# Designing a nanobody against an MmcQ/YjbR family protein

Our target is an MmcQ/YjbR family DNA-binding protein from Pseudomonadota, with this sequence: MTPKQVEAAALALPGAALSIQWGDDRVYKVGGKMFAAMGAGKAPALSFKVGEVAFEMLIEREGVIPAPYLARAKWVQLTTLKAMDAVEIRERLGEAHRLVVEKLPKKLRPA

Here is our starting nanobody, numbered sequentially along the chain: EVQLVESGGGLVQAGGSLRLFCAASGFTDKAYSDSWLRQAPGKRREWVALINNDGSTYYADSVKDRFTISRDNAKNTVSLQMNSLKPEDTAIYFCARTTPEDGKGRFSPFDYWGQGTQVTVSS

Every structure and every verdict on binding here comes from computation rather than experiment.

## The loops around target Tyr69

In round one, Ala31Ser, Gly103Ser and Arg106Thr yield a binder predicted to be looser, so the starting design remains the current lead. Binder Arg106 originally lies against target Trp22 and Tyr69, the backbone of binder Ala31 hydrogen-bonds to that tyrosine, and binder Gly103 only grazes the surface. The variant cannot be placed reliably, but a short threonine plausibly fails to span both rings.

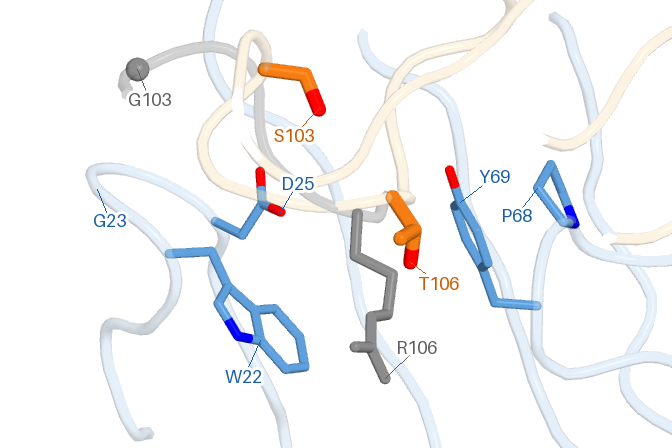
Arg106Thr and Gly103Ser near target Trp22 and Tyr69, with old side chains gray, new ones orange and target residues blue. The close-ups each come from a single predicted structure, whose polar contacts are dashed; a bond that most other predictions lack is treated as absent in the text.

According to the prediction, round two's Asp54Thr, Thr98Ala and Phe110His make the binder far worse at holding the target. In the lead, Asp54 forms a salt bridge with target Arg72, Thr98 bonds through its backbone to target Tyr69, and Phe110 rests on target Ile65. The new arrangement is uncertain, though giving up both a charge pair and a hydrophobic contact could explain the drop.

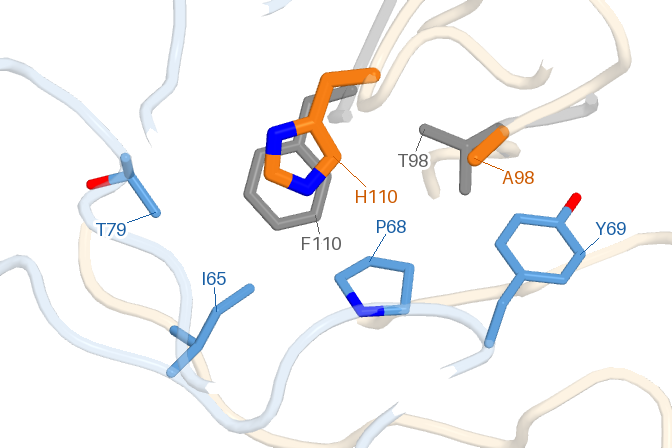
Phe110His and Thr98Ala beside target Ile65, Pro68 and Tyr69.

As for Ser33Ala, Asn52Asp and Tyr58Trp in round three, the binder ends up binding better in the model, and we carry all three forward. Binder Asp52 keeps the asparagine's hydrogen bond to the backbone of target Tyr69, adds one to the backbone of target Ala71, and now leans on the tyrosine too. A carboxylate is a natural partner for backbone NH groups.

Binder Trp58 still covers target Phe55, Pro66 and Ala71, and its larger ring also reaches target Arg72. Binder Ala33 touches target Pro68 and Tyr69, just as the serine does. The new contacts point to positions 52 and 58, but we cannot divide the credit.

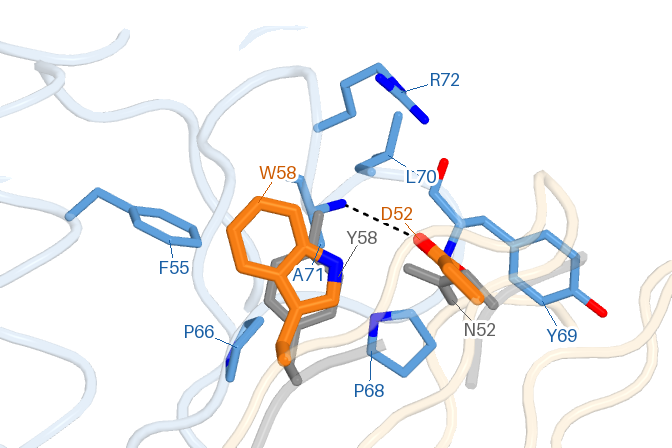
Asn52Asp and Tyr58Trp with target Phe55, Pro66, Tyr69, Ala71 and Arg72.

Round four applies Ala31Tyr, Gly105Tyr and Arg106Phe, yielding a far looser predicted binder. The current lead has small residues at 31 and 105, beside target Tyr69 and Trp22 respectively, and a flexible arginine touching both. Three new aromatic rings may crowd that space, although we have no dependable pose to check.

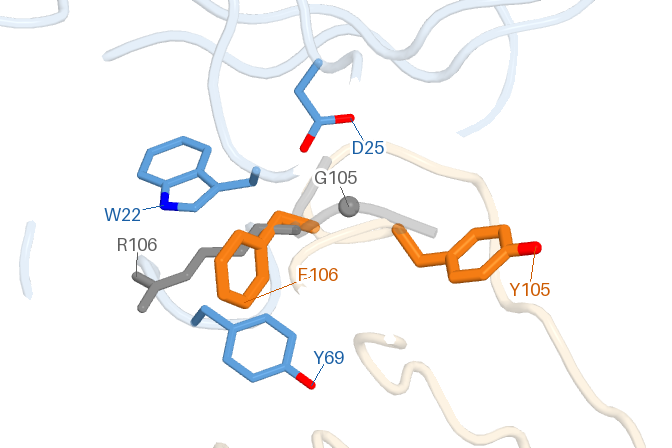
Arg106Phe and Gly105Tyr near target Trp22, Asp25 and Tyr69.

In round five, the prediction is that Trp58Tyr, Thr98Pro and Arg106Tyr make the binder much worse at holding on. With no trustworthy new structure, we reason from the lead. Going back to tyrosine at 58 probably gives up the reach to target Arg72, while proline constrains a backbone that bonds to target Tyr69. Once again, a stiff ring replaces the arginine lying along target Trp22.

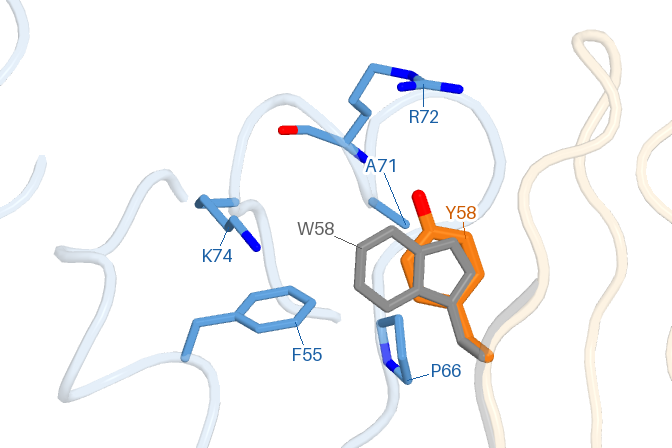
Trp58Tyr beside target Phe55, Pro66, Ala71 and Arg72.

## The aromatic contacts of CDR3 and CDR2

With Tyr32Leu, Phe107Thr and Phe110Val in round six, predicted binding ends up far worse. The lead's Phe107 nestles among target Trp22, Asp25, Ala37, Ser47 and Leu70, its Phe110 covers target Ile65, and its Tyr32 just brushes target Tyr69. The variant's placement is unclear, but two small branched residues are unlikely to fill the space of two phenyl rings.

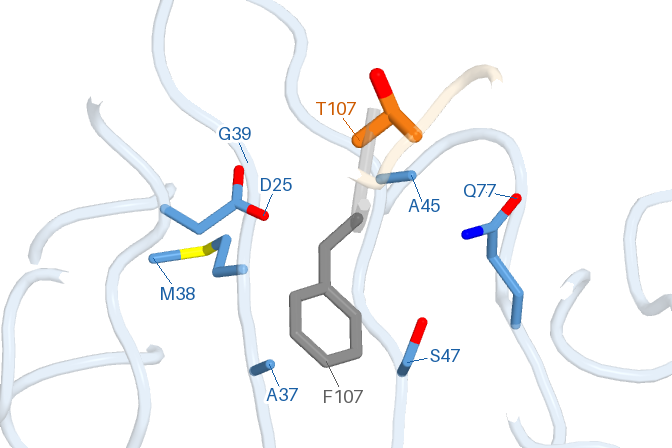
Phe107Thr among target Asp25, Ala37, Ser47 and Gln77.

Leu50Ile, Asp52Val and Trp58Leu, our round seven, yield a much looser binder in the calculation, with no settled pose. In the lead, Leu50 and Trp58 share target Pro66, while Asp52 grips the backbone of target Tyr69 and Ala71. Valine's side chain cannot make those hydrogen bonds, and leucine offers less surface than tryptophan, so CDR2 probably loses both polar and nonpolar contacts.

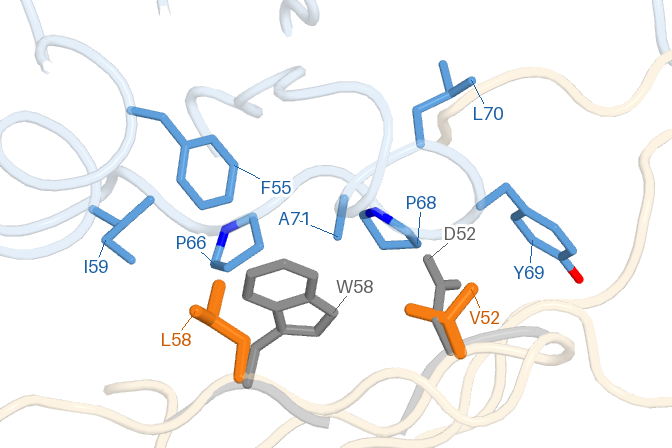
Trp58Leu and Asp52Val near target Phe55, Pro66, Tyr69 and Ala71.

For round eight, the model says Pro100Lys, Phe107Met and Pro109Ile make the binder far worse at holding the target. The lead's Pro100 sits against target Tyr69, and its Pro109 against target Ala45. The new contacts are unresolved. Removing both prolines may slacken CDR3, and methionine, though hydrophobic, lacks the flat ring that fits beside target Trp22.

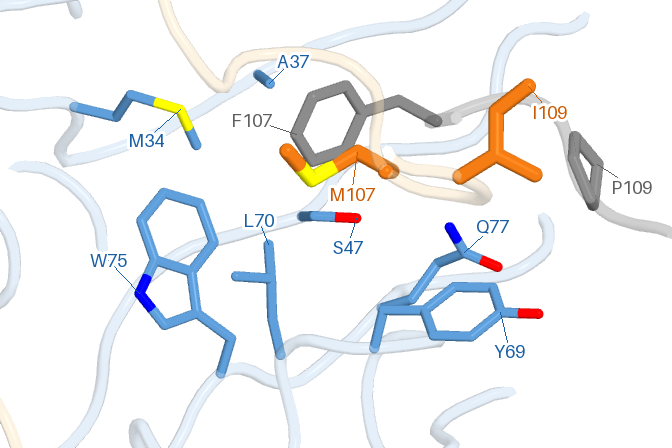
Phe107Met and Pro109Ile with target Met34, Ala37, Leu70 and Trp75.

As for round nine's Leu50Ala, Asp52Leu and Phe107Ser, the binder is expected to bind far worse. No convincing complex emerges, and there are three plausible causes. Alanine has less reach toward target Pro66, leucine's side chain cannot hydrogen-bond to the target backbone, and serine would leave the pocket by target Ala37 and Leu70 mostly empty.

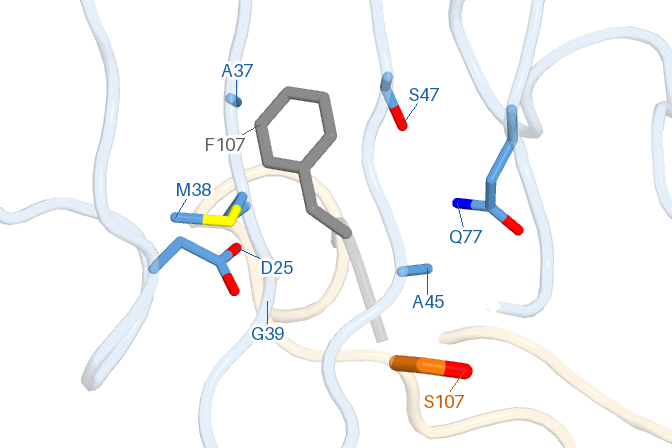
Phe107Ser among target Asp25, Ala37, Met38 and Ser47.

## The rim of the site

Round ten brings Ser56Thr, Thr99Ser and Pro100Leu, which yield a far looser modelled binder. Two are conservative swaps at the fringe, where binder Ser56 skims target Arg72 and binder Thr99 skims target Tyr69. Suspicion therefore falls on losing Pro100, which presses on that tyrosine and may shape the binder's loop, but there is no reliable pose to confirm it.

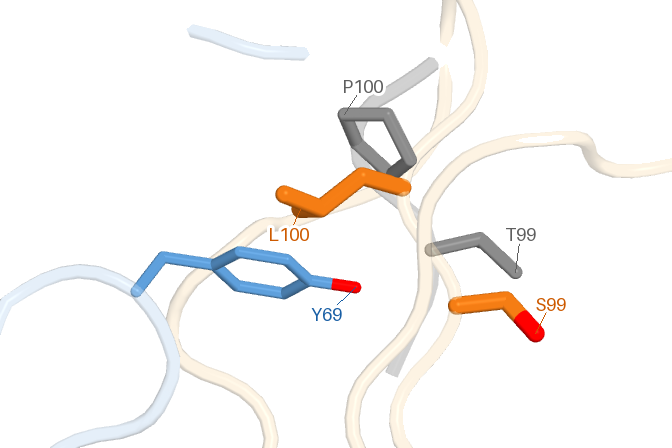
Pro100Leu and Thr99Ser beside target Tyr69.

By the prediction for round eleven, Asp54Gly, Thr98Ile and Ser108Gly leave the binder much worse at holding on. Glycine at 54 cannot form the salt bridge to target Arg72, and isoleucine removes a hydroxyl next to target Tyr69. Binder Ser108 makes only glancing contacts in the lead. The new geometry is uncertain, and two extra glycines may also make the loops harder to order.

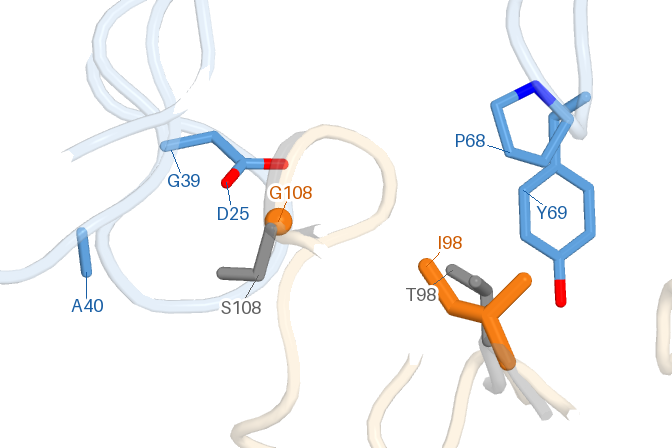
Thr98Ile and Ser108Gly with target Asp25, Gly39 and Tyr69.

## The pocket by target Trp22 and its surroundings

With Gly105Phe, Arg106Asn and Phe107His in round twelve, predicted binding ends up about the same, and we keep the current lead. Yet notice how the loop rearranges. Binder His107 is out of the pocket, only just reaching target Gln77, and binder Phe105 takes its place among target Trp22, Asp25, Ala37, Ser47 and Leu70. Binder Asn106 gives up the arginine's packing but bonds to the backbone of target Ala40. The pocket seems to accept a phenyl ring from either position.

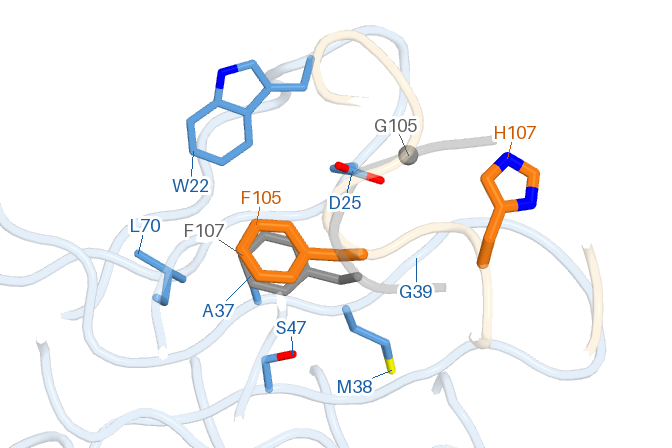
Phe107His and Gly105Phe among target Trp22, Asp25, Ala37 and Leu70.

In round thirteen, Asn53Asp, Phe107Leu and Ser108Thr yield a binder computed to be looser. Binder Leu107 still meets target Trp22 and Ala37 but no longer reaches target Ser47 or Leu70, suggesting a partly filled pocket. Binder Asp53 stays on target Tyr69, and binder Thr108 finds no lasting partner. Elsewhere in the binder, Ala33 gains a hydrogen bond while Asp52 and Arg106 lose theirs to target Ala71 and Asp25, so the cost may be spread out.

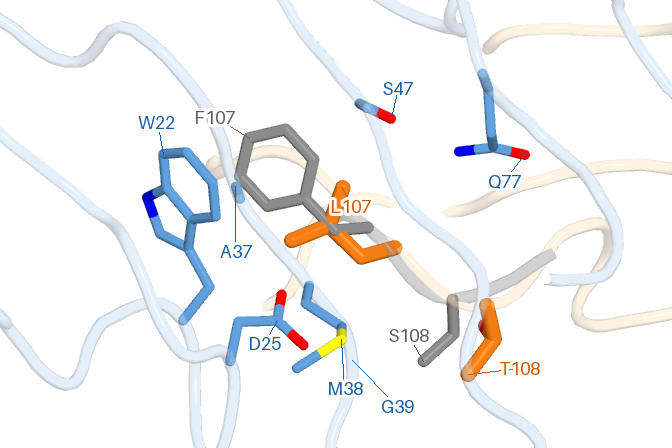
Phe107Leu and Ser108Thr near target Trp22, Ala37, Met38 and Ser47.

According to the model, round fourteen's Ala31Asp, Ala33Ser and Arg106Pro make the binder no better or worse at holding the target, so we leave them behind. Binder positions 31 and 33 keep their contacts. Binder Pro106 loses the backbone hydrogen bond to target Asp25 but still lies against target Trp22 and Tyr69. That suggests packing matters more here than the arginine's charge.

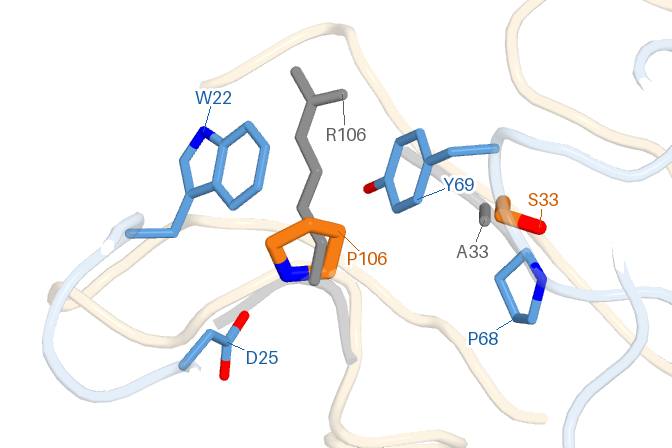
Arg106Pro and Ala33Ser with target Trp22, Asp25, Pro68 and Tyr69.

As for Tyr32Val, Phe107Met and Pro109Gln in round fifteen, computed binding ends up far worse. Binder Tyr32 is only marginally in contact, so the likelier losses are the pocket's phenyl ring and the proline against target Ala45. This echoes round eight, but both rounds change those two positions together, and neither gives a credible pose.

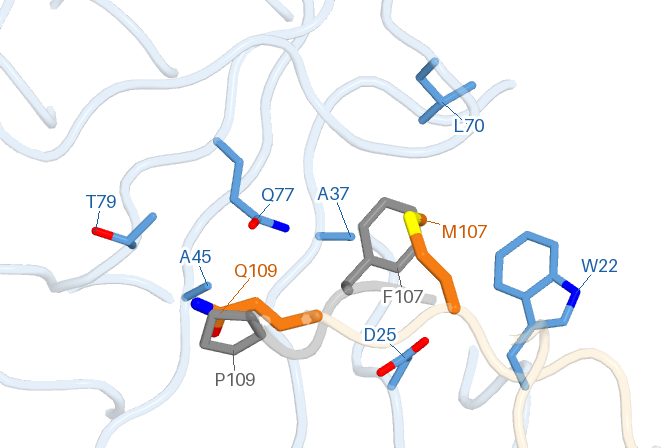
Phe107Met and Pro109Gln near target Trp22, Ala37, Ala45 and Leu70.

## The backbone and ring of target Tyr69

Asp52Arg, Pro100Met and Ser108Glu, applied in round sixteen, yield a far looser predicted binder. Its position is in doubt, so we can only infer why. A long, positive arginine seems ill suited to replace the aspartate at the backbone of target Tyr69 and Ala71. The proline on that tyrosine is gone too, and the new glutamate could be repelled by target Asp25.

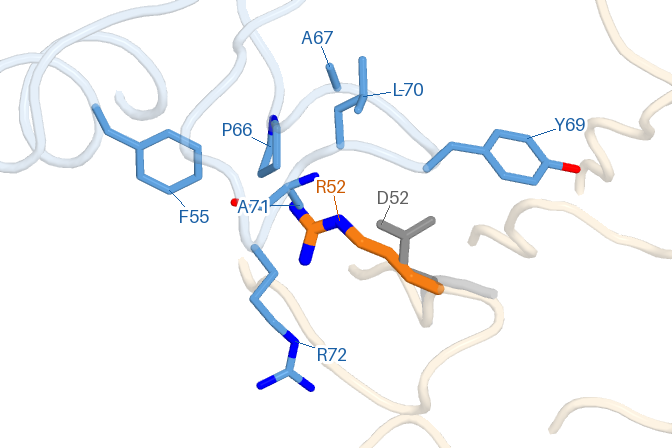
Asp52Arg beside target Tyr69, Leu70, Ala71 and Arg72.

In round seventeen, the prediction is that Lys30Ser, Thr98His and Glu101Ser make the binder better at holding the target, and this becomes the current lead. Binder His98 keeps the threonine's packing and backbone bond to target Tyr69 and adds a side-chain hydrogen bond to it. Binder Phe110 gains target Pro68, and binder Asp61 no longer has its charge close to target Glu60, although binder Ala33 slips off the tyrosine.

Positions 30 and 101 make no consistent target contact before or after. Histidine is thus the natural explanation, but the serines could help indirectly.

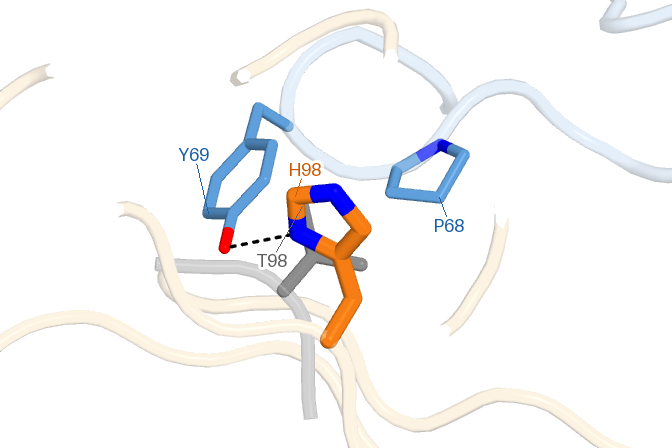
Thr98His beside target Pro68 and Tyr69.

With Thr99Ser, Pro100Arg and Lys104Arg in round eighteen, the modelled binder ends up binding far worse. Where the proline rests on target Tyr69, the arginine merely brushes it, and binder positions 99 and 104 lose their faint contacts. Binder Leu50 and Asp52 also come away from target Pro66 and Pro68, despite some new packing elsewhere, and binder Asp61 nears the like charge of target Glu56. A change in CDR3 seems to shift the whole interface.

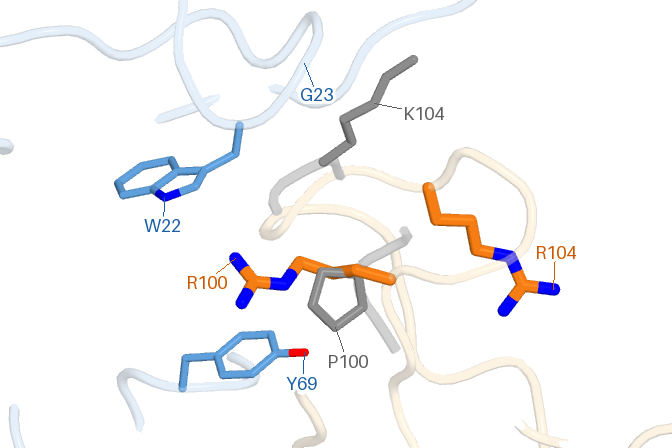
Pro100Arg and Lys104Arg near target Trp22, Gly23 and Tyr69.

In round nineteen, His98Val, Lys104Arg and Arg106Pro yield a binder predicted to be far looser. Binder Val98 touches target Pro68 and Tyr69 but cannot make the histidine's side-chain hydrogen bond, and binder Arg104 stays peripheral. Binder Pro106 again drops the bond to target Asp25, binder Phe110 leaves target Ile65, and binder Asp61 is back near target Glu60. Since round fourteen tolerates this proline, valine is a likelier culprit, though Lys104Arg is not ruled out.

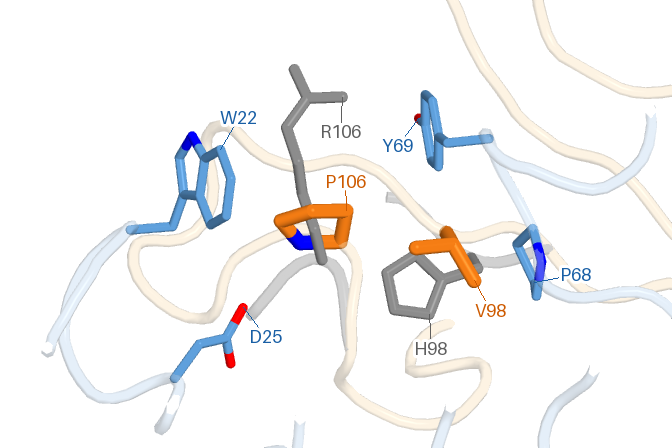
Arg106Pro and His98Val with target Trp22, Asp25, Pro68 and Tyr69.

## The whole interface

Our best design is the one from round seventeen, carrying Lys30Ser, Ser33Ala, Asn52Asp, Tyr58Trp, Thr98His and Glu101Ser. It is predicted to bind far better than the start, with moderate confidence in the modelled interface.

Here is its sequence: EVQLVESGGGLVQAGGSLRLFCAASGFTDSAYADSWLRQAPGKRREWVALIDNDGSTWYADSVKDRFTISRDNAKNTVSLQMNSLKPEDTAIYFCARHTPSDGKGRFSPFDYWGQGTQVTVSS

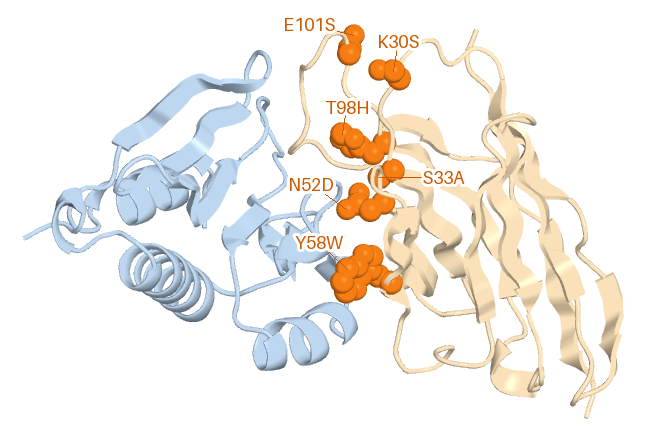
The final complex, with the target pale blue, the binder pale orange and side chains that differ from the start as orange spheres.

So what does this target want? Around target Tyr69, the predictions favor a short hydrogen-bond acceptor, aspartate, at binder position 52, a histidine at 98 that can both pack and bond, and proline at 100. They also favor two aromatic anchors: binder Trp58 across target Phe55, Pro66, Ala71 and Arg72, and a phenylalanine in the pocket by target Trp22, supplied from binder position 107 or, in a rearranged loop, 105.

In support, the favored design keeps Trp47 and Phe110 on target Ile65, and pairs its Asp54, Arg44 and Lys64 with target Arg72, Glu62 and Glu56. At binder position 106, arginine or proline can span target Trp22 and Tyr69, with arginine the safer choice.

The predictions disfavor designs that leave the pocket without a phenyl ring, put nonpolar or positive side chains at binder position 52, put nonpolar ones at 98, or give up Asp54 or Pro100. Because every round changes several residues at once, each of these preferences remains an inference from mutations tried together.